Swapping side chains on a minibinder for an RNA ligase

The starting design is an 84-residue minibinder rich in acidic residues and phenylalanines, and it has no well-defined position on its target, a 2'-5' RNA ligase from an unclassified Clostridium. All structures and binding effects here come from computation, not experiment.

Target sequence: MEAITQYANEELWEHEWEREYKYGVILFIPPEPLLSMVNQLRQKYDNFSAEGCCAHISLTMPLKCPLTIEGINEIQKKLSNFNRFNVQYGPFINFLPVANGVVLEIKEQEKFEKLYKIIESVESIEFYSRKWSFKAHMTIAEFISKDDTLALTEELNKNLIQGSFICHRVSYMVPNQDMVFEKIMDFNLK

Starting binder: SFSFDDDDDDLESFLDFLFFDFDDFKGKGTDETYESMIDRAAEPNRDLFKSFNPDDEEIEEALSGMPPGQRYFMERVLDRALAR

Predicted starting complex, target first:
Amino acid sequence: MEAITQYANEELWEHEWEREYKYGVILFIPPEPLLSMVNQLRQKYDNFSAEGCCAHISLTMPLKCPLTIEGINEIQKKLSNFNRFNVQYGPFINFLPVANGVVLEIKEQEKFEKLYKIIESVESIEFYSRKWSFKAHMTIAEFISKDDTLALTEELNKNLIQGSFICHRVSYMVPNQDMVFEKIMDFNLK
Amino acid sequence: SFSFDDDDDDLESFLDFLFFDFDDFKGKGTDETYESMIDRAAEPNRDLFKSFNPDDEEIEEALSGMPPGQRYFMERVLDRALAR
């Protein structure tokens, strides 16, 4: 089976965990204007993370092997029967005391959970195993102190940010040689 | 809701914490080193990790099934955060 894109040379990556992401992930990228707004916040408050990937909602674990034409066709077949759905978001929240960091709250959980499970059910694609609970979220900043988490949550909520969008597609994202995730293609929902 | 477990599921809260932040990846940090990435993950969460006070069995159960590279990274983070 021929791959549909070129993948980074994992021998040039220093750490094994980077190599596990070689064949990419499938995730959701929010539409404009939300995409630009969250990207700007990520760059300002956690540029370390922002340099690696644009604003997103994570869905699948990484693929273990290259994505093939067969895999693409199977994903598209399954998703053509998955209705697009409304997603309410906001405001900004944190998960203290369990975790430091600030996210934009995603209120729709059930549809995103069903979505990732359907994608990971494709027989021709092997994904790394998932062991932890799924929670849809859009990260603004992570790896910050408890005090910074509290302060940032309060600061960001000075301008009440709430809204909705239609989730109508998901994106196959693959890291380049610099470990920056780039969009390879989209898959449309019904 | 940030809490999906009752009070006797501290291990699962610890697991969710470990994985909640892992799926955002570091891009090109020019002089970023592996040790600096471990410090960046561990230092802000030191008090939280210590409050969970997980034993070896809890840590093993939490990390079981992770991809090997991600597991090694998380082991280093936990070692760094729980030390001193």
């Amino acid at each position: 089976m021929e791959a549909i894109t070129q993948y980074a040379n994992e021998e040039l990556w220093e750490h094994e965990w980077e190599r596990e992401y070689k064949y990419g992930v499938i995730l959701f990228i929010p539409p404009e204007p939300l995409l630009s707004m969250v990207n700007q916040l990520r760059q300002k408050y956690d540029n370390f993370s922002a340099e690696g990937c644009c604003a997103h909602i994570s869905l699948t674990m990484p693929l273990k092997c290259p994505l093939t034409i067969e895999g693409i066709n199977e994903i598209q077949k399954k998703l053509s029967n998955f209705n697009r759905f409304n997603v309410q978001y906001g405001p900004f929240i944190n998960f203290l005391p369990v975790a430091n960091g600030v996210v934009l709250e995603i209120k729709e959980q059930e549809k995103f959970e069903k979505l990732y499970k359907i994608i990971e059910s494709v027989e021709s694609i092997e994904f790394y195993s998932r062991k932890w609970s799924f929670k849809a979220h859009m990260t603004i900043a992570e790896f910050i102190s408890k005090d910074d988490t509290l302060a940032l949550t309060e600061e960001l909520n000075k301008n009440l940010i709430q809204g909705s969008f239609i989730c109508h597609r998901v994106s196959y994202m693959v890291p380049n040689q610099d470990m920056v995730f780039e969009k390879i293609m989209d898959f449309n929902l019904k | 809701s940030f809490s999906f477990d009752d009070d006797d599921d501290d291990l699962e809260s610890f697991l969710d914490f470990l994985f909640f932040d892992f799926d955002d990846f570091k891009g090109k940090g020019t002089d970023e080193t592996y040790e600096s990435m471990i410090d960046r993950a561990a230092e802000p969460n030191r008090d939280l990790f210590k409050s969970f006070n997980p034993d070896d069995e809890e840590i093993e159960e939490a990390l079981s099934g992770m991809p090997p590279g991600q597991r090694y990274f998380m082991e280093r983070v936990l070692d760094r955060a729980l030390a001193r």

Each variant is built on the best design so far, the incumbent, and compared with it. Swaps are always in the binder.

Q: What does P to M at loop position 44 do?

A: With the pose unsettled, P44 has no known partner. The variant is predicted to bind more weakly. Its pose is also uncertain, so contacts offer no explanation.

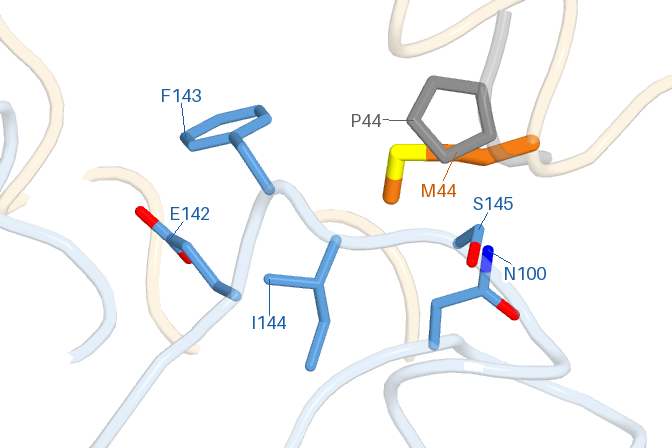
P to M at 44 near target N100 and F143, with the old side chain gray, the new one orange and target residues blue. These views use one predicted model apiece and draw its polar contacts as dashes; the discussion ignores those that don't recur across predictions.

Q: How about P to F at position 67?

A: This loop proline has no reliable contacts either. The swap is expected to hurt. No clear pose emerges, and the loop may miss proline's rigidity.

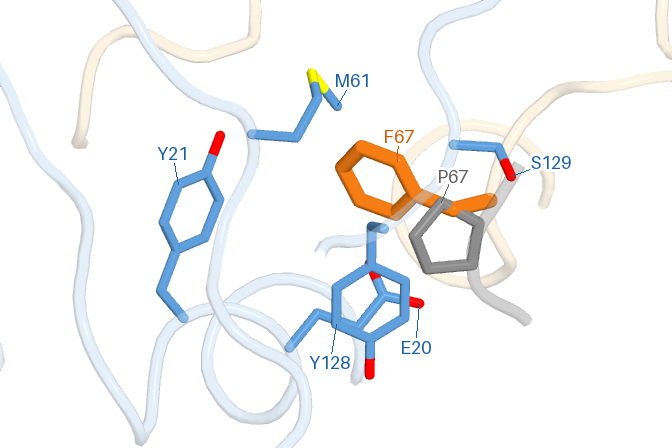
P to F at 67, with target M61 and Y128.

Q: What follows from L to N at position 63?

A: L63 lies in helix 4, partners unknown. The swap is expected to reduce affinity. Placement remains unclear, though asparagine generally suits helices less well than leucine.

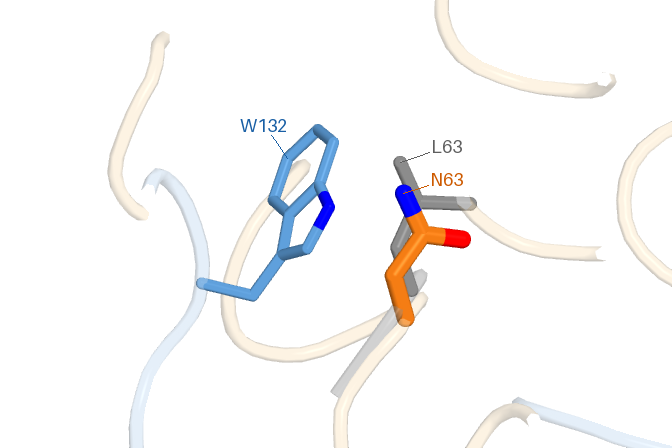
L to N at 63 near target W132, with the old binder overlaid on the new pose.

Q: What about A to G at position 41 together with Q to F at position 70?

A: These sit in helices 2 and 5, without dependable contacts. Weaker binding is predicted. The pose stays unresolved, and neither swap can be blamed alone.

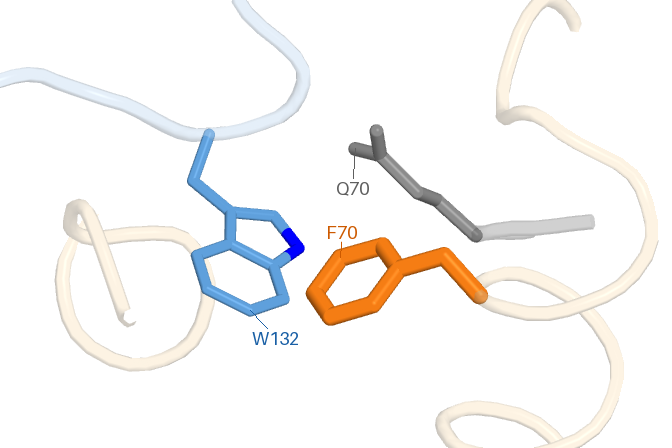
Q to F at 70 near target W132, with the old binder overlaid on the new pose.

Q: How does F to R at position 19 fare?

A: F19, in helix 1, has no established partner. Trading its ring for a positive charge is expected to hurt. There is still no trustworthy pose to show why.

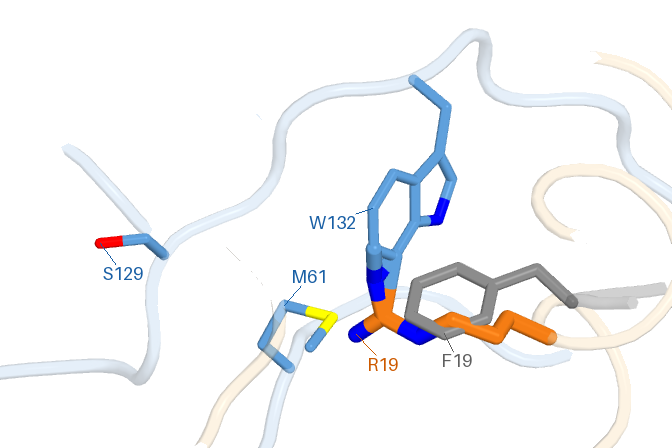
F to R at 19, with target M61, S129 and W132.

Q: And Q to E at position 70?

A: The partners of Q70 remain unknown. Predicted affinity is about the same with this similarly sized acid, and the binder is still unplaced. The starting design stays the incumbent.

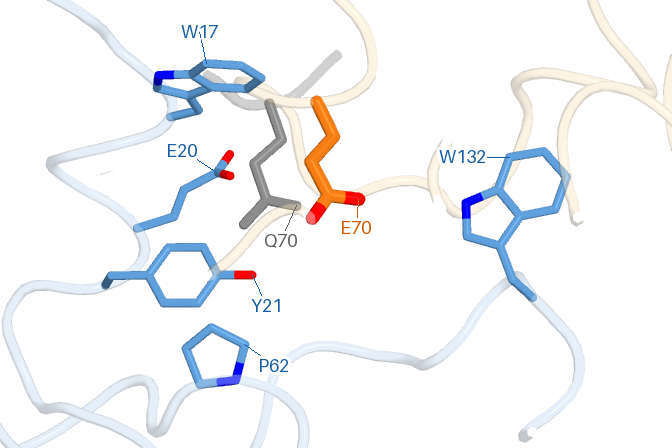
Q to E at 70, with target W17, E20 and Y21.

Q: What happens with P to Y at position 44 plus P to H at position 67?

A: Neither loop proline has assignable contacts. The variant is predicted to bind more weakly, again without a settled pose. Lost backbone stiffness could contribute, as with the earlier proline swaps.

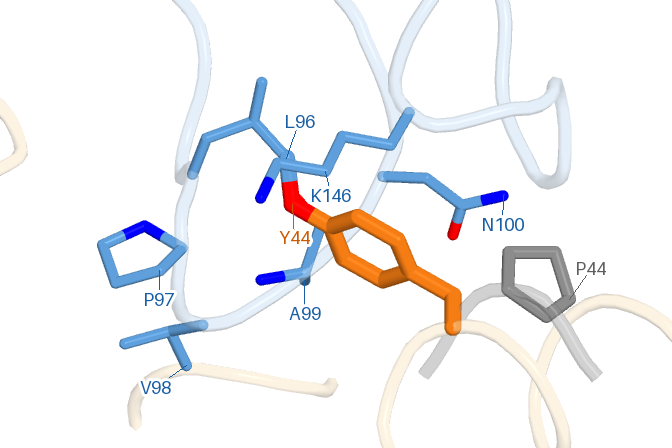
P to Y at 44 near target V98 and N100, with the old binder overlaid on the new pose.

Q: What does G to Y at position 65 bring?

A: This loop glycine has no identifiable partner. The swap is expected to reduce affinity. Tyrosine restricts the backbone more, but the uncertain pose leaves the cause open.

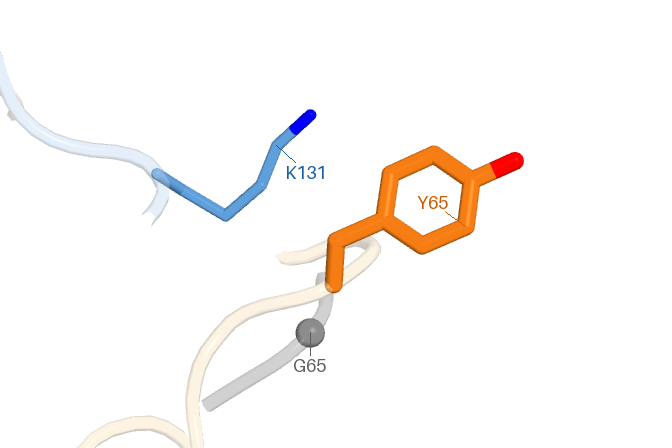
G to Y at 65, with target K131.

Q: What about K to L at position 26?

A: K26 is another loop residue without reliable contacts. The swap is expected to enhance affinity, and the variant becomes the incumbent. There is now a credible pose, with L26 against target W17, Y21 and M179. These largely nonpolar side chains plausibly welcome leucine more than a charged lysine.

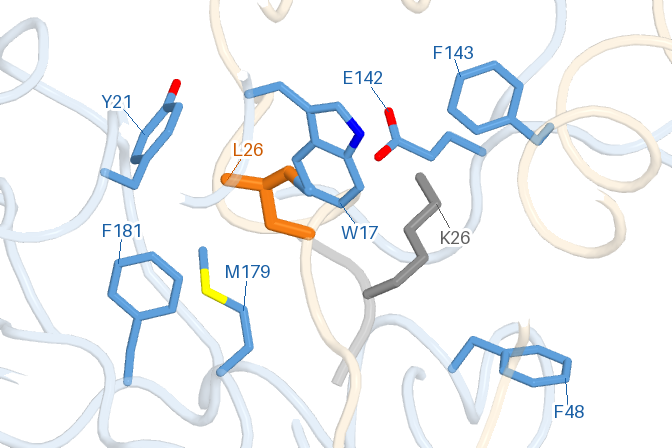
K to L at 26, with target W17, Y21 and M179.

Q: How does G to M at position 29 turn out?

A: G29, in the same loop, only grazes target E51 and D178. This variant is predicted to bind much more tightly and takes over as incumbent. M29 rests on target W17 and E18, while its backbone hydrogen-bonds to H15 and E18.

The pose shifts too. Binder F14 moves from target A99 to V98, where binder L18 joins it. Binder F19 meets target W17, while binder F22 leaves W17 and Y21. The gain probably reflects both methionine's added surface and this wider reseating.

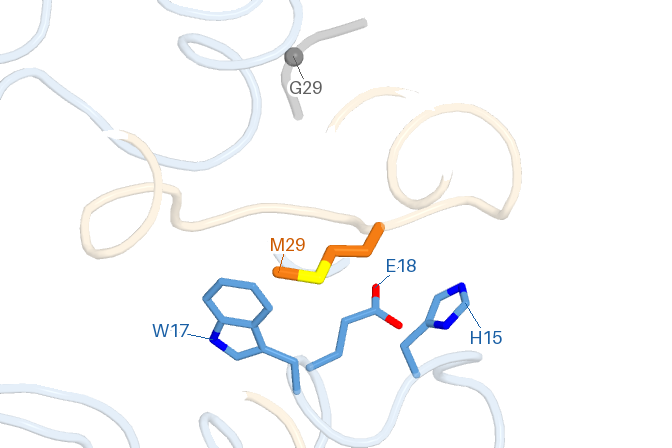
G to M at 29 near target H15, W17 and E18, with the old binder overlaid on the new pose.

Q: What comes of P to T at position 67?

A: In the incumbent, P67 lies against target M61 and Y128. The swap is expected to hurt. T67 keeps Y128 and hydrogen-bonds to target E20, but leaves M61. Binder K28 gains a salt bridge to target E18, while binder L15 loses W132 and Q70 loses W17. The new polar contacts apparently cannot repay the lost packing.

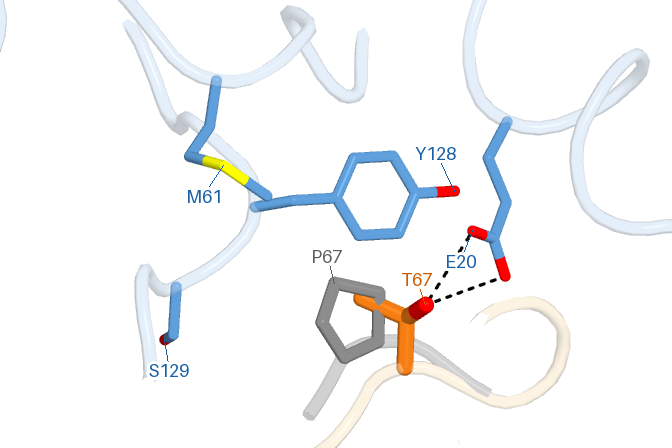
P to T at 67, with target E20, M61 and Y128.

Q: Does D to V at position 8 matter?

A: D8 sits in a loop and makes no lasting contact with the target. Predicted binding is essentially unchanged, so the incumbent stays. V8 finds no steady partner either, which likely explains the indifference.

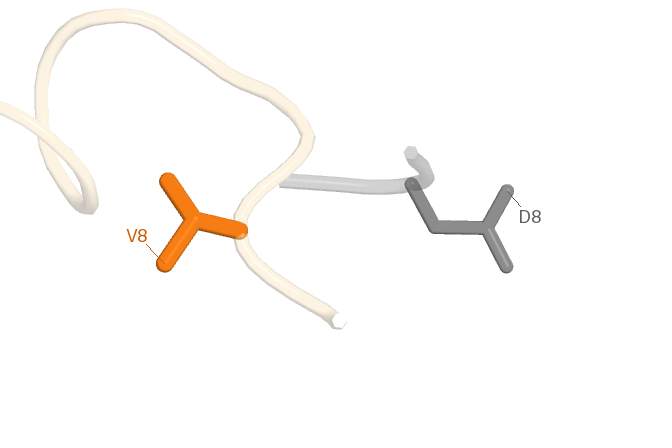
D to V at 8, with the old binder overlaid on the new pose and no target residue near enough to draw.

Q: What about D to L at position 21 with D to K at position 31?

A: D21, in helix 1, touches target F95 and A99 and lies near the like-charged E142. D31, in helix 2, hydrogen-bonds to target H15 and, through its backbone, to E14, another nearby acid. The pair is expected to help, and both swaps enter the incumbent.

L21 settles against target G101 and H137, while K31 merely brushes E14 and H15. Binder F22 gains target N100 and E142, though binder D24 loses H137 and T139. Relief of charge repulsion is a reasonable explanation, but neither swap is tested alone.

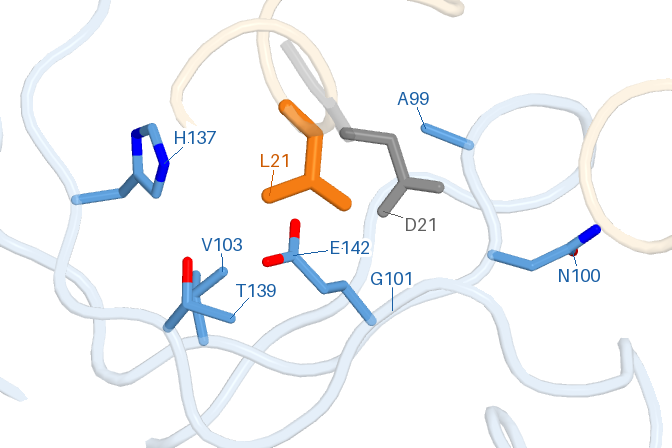
D to L at 21, with target G101, H137 and E142.

Q: How do M to K at position 37 and R to N at position 40 fare together?

A: Both are in helix 2, where M37 contacts target W17 and F143, and R40 lies along F143, I144 and S145. Binding is predicted to weaken. K37 forms a salt bridge with target D46 but gives up W17, and N40 adds hydrogen bonds but leaves S145. Binder F22 also loses target N100, E142 and F143. Packing may matter more here than polar bonds, though the two swaps cannot be separated.

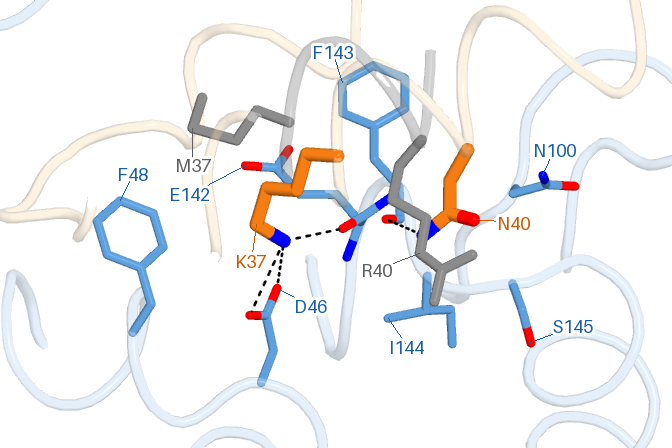
M to K at 37 and R to N at 40, with target D46, F143, I144 and S145.

Q: What does L to I at position 15 do?

A: L15, in helix 1, leans on target W132. The swap is expected to reduce affinity sharply. I15 holds no steady contact, and neighbouring D16 loses its hydrogen bonds to target S133, although binder F20 picks up W132. Isoleucine branches closer to the backbone, which may spoil both the fit and the local helix.

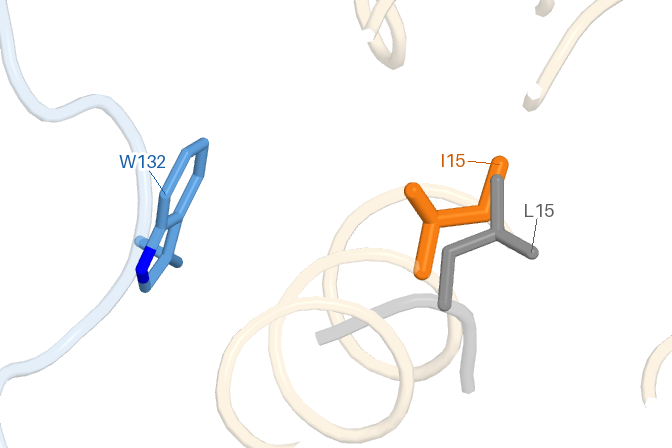
L to I at 15, with target W132.

The best design overall carries L21, L26, M29 and K31. It has a confidently modelled interface and is predicted to bind much more tightly than the start.

Final binder: SFSFDDDDDDLESFLDFLFFLFDDFLGKMTKETYESMIDRAAEPNRDLFKSFNPDDEEIEEALSGMPPGQRYFMERVLDRALAR

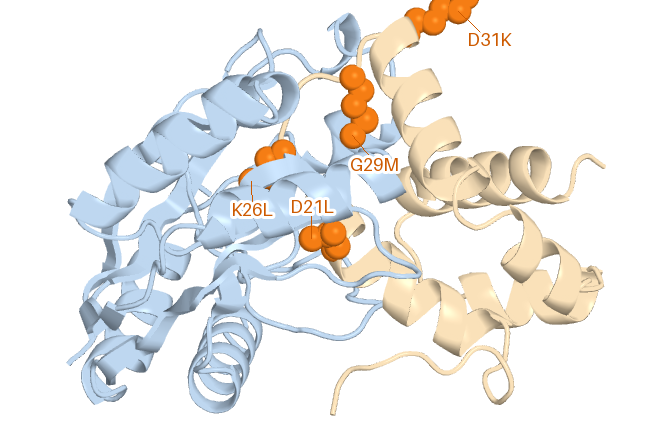
The final complex, with the target pale blue, the binder pale orange and the changed side chains as orange spheres.

For this target, the predictions favor nonpolar side chains against its aromatic residues. Leucine suits binder position 26, finally beside target Y21, C53, H56 and F181, and methionine suits position 29, against H15, W17 and E18. Helix 1 supplies L15 and F19 to target W132, while F14, F17 and L18 gather around V98. Binder M37 and R40 cover target F143, and P67 meets M61 and Y128.

The predictions also favor L21 and K31, as a pair, over acids near target E142 and E14. They argue against isoleucine at 15, replacing the loop prolines, and trading packing around the target's tryptophans for extra polar bonds.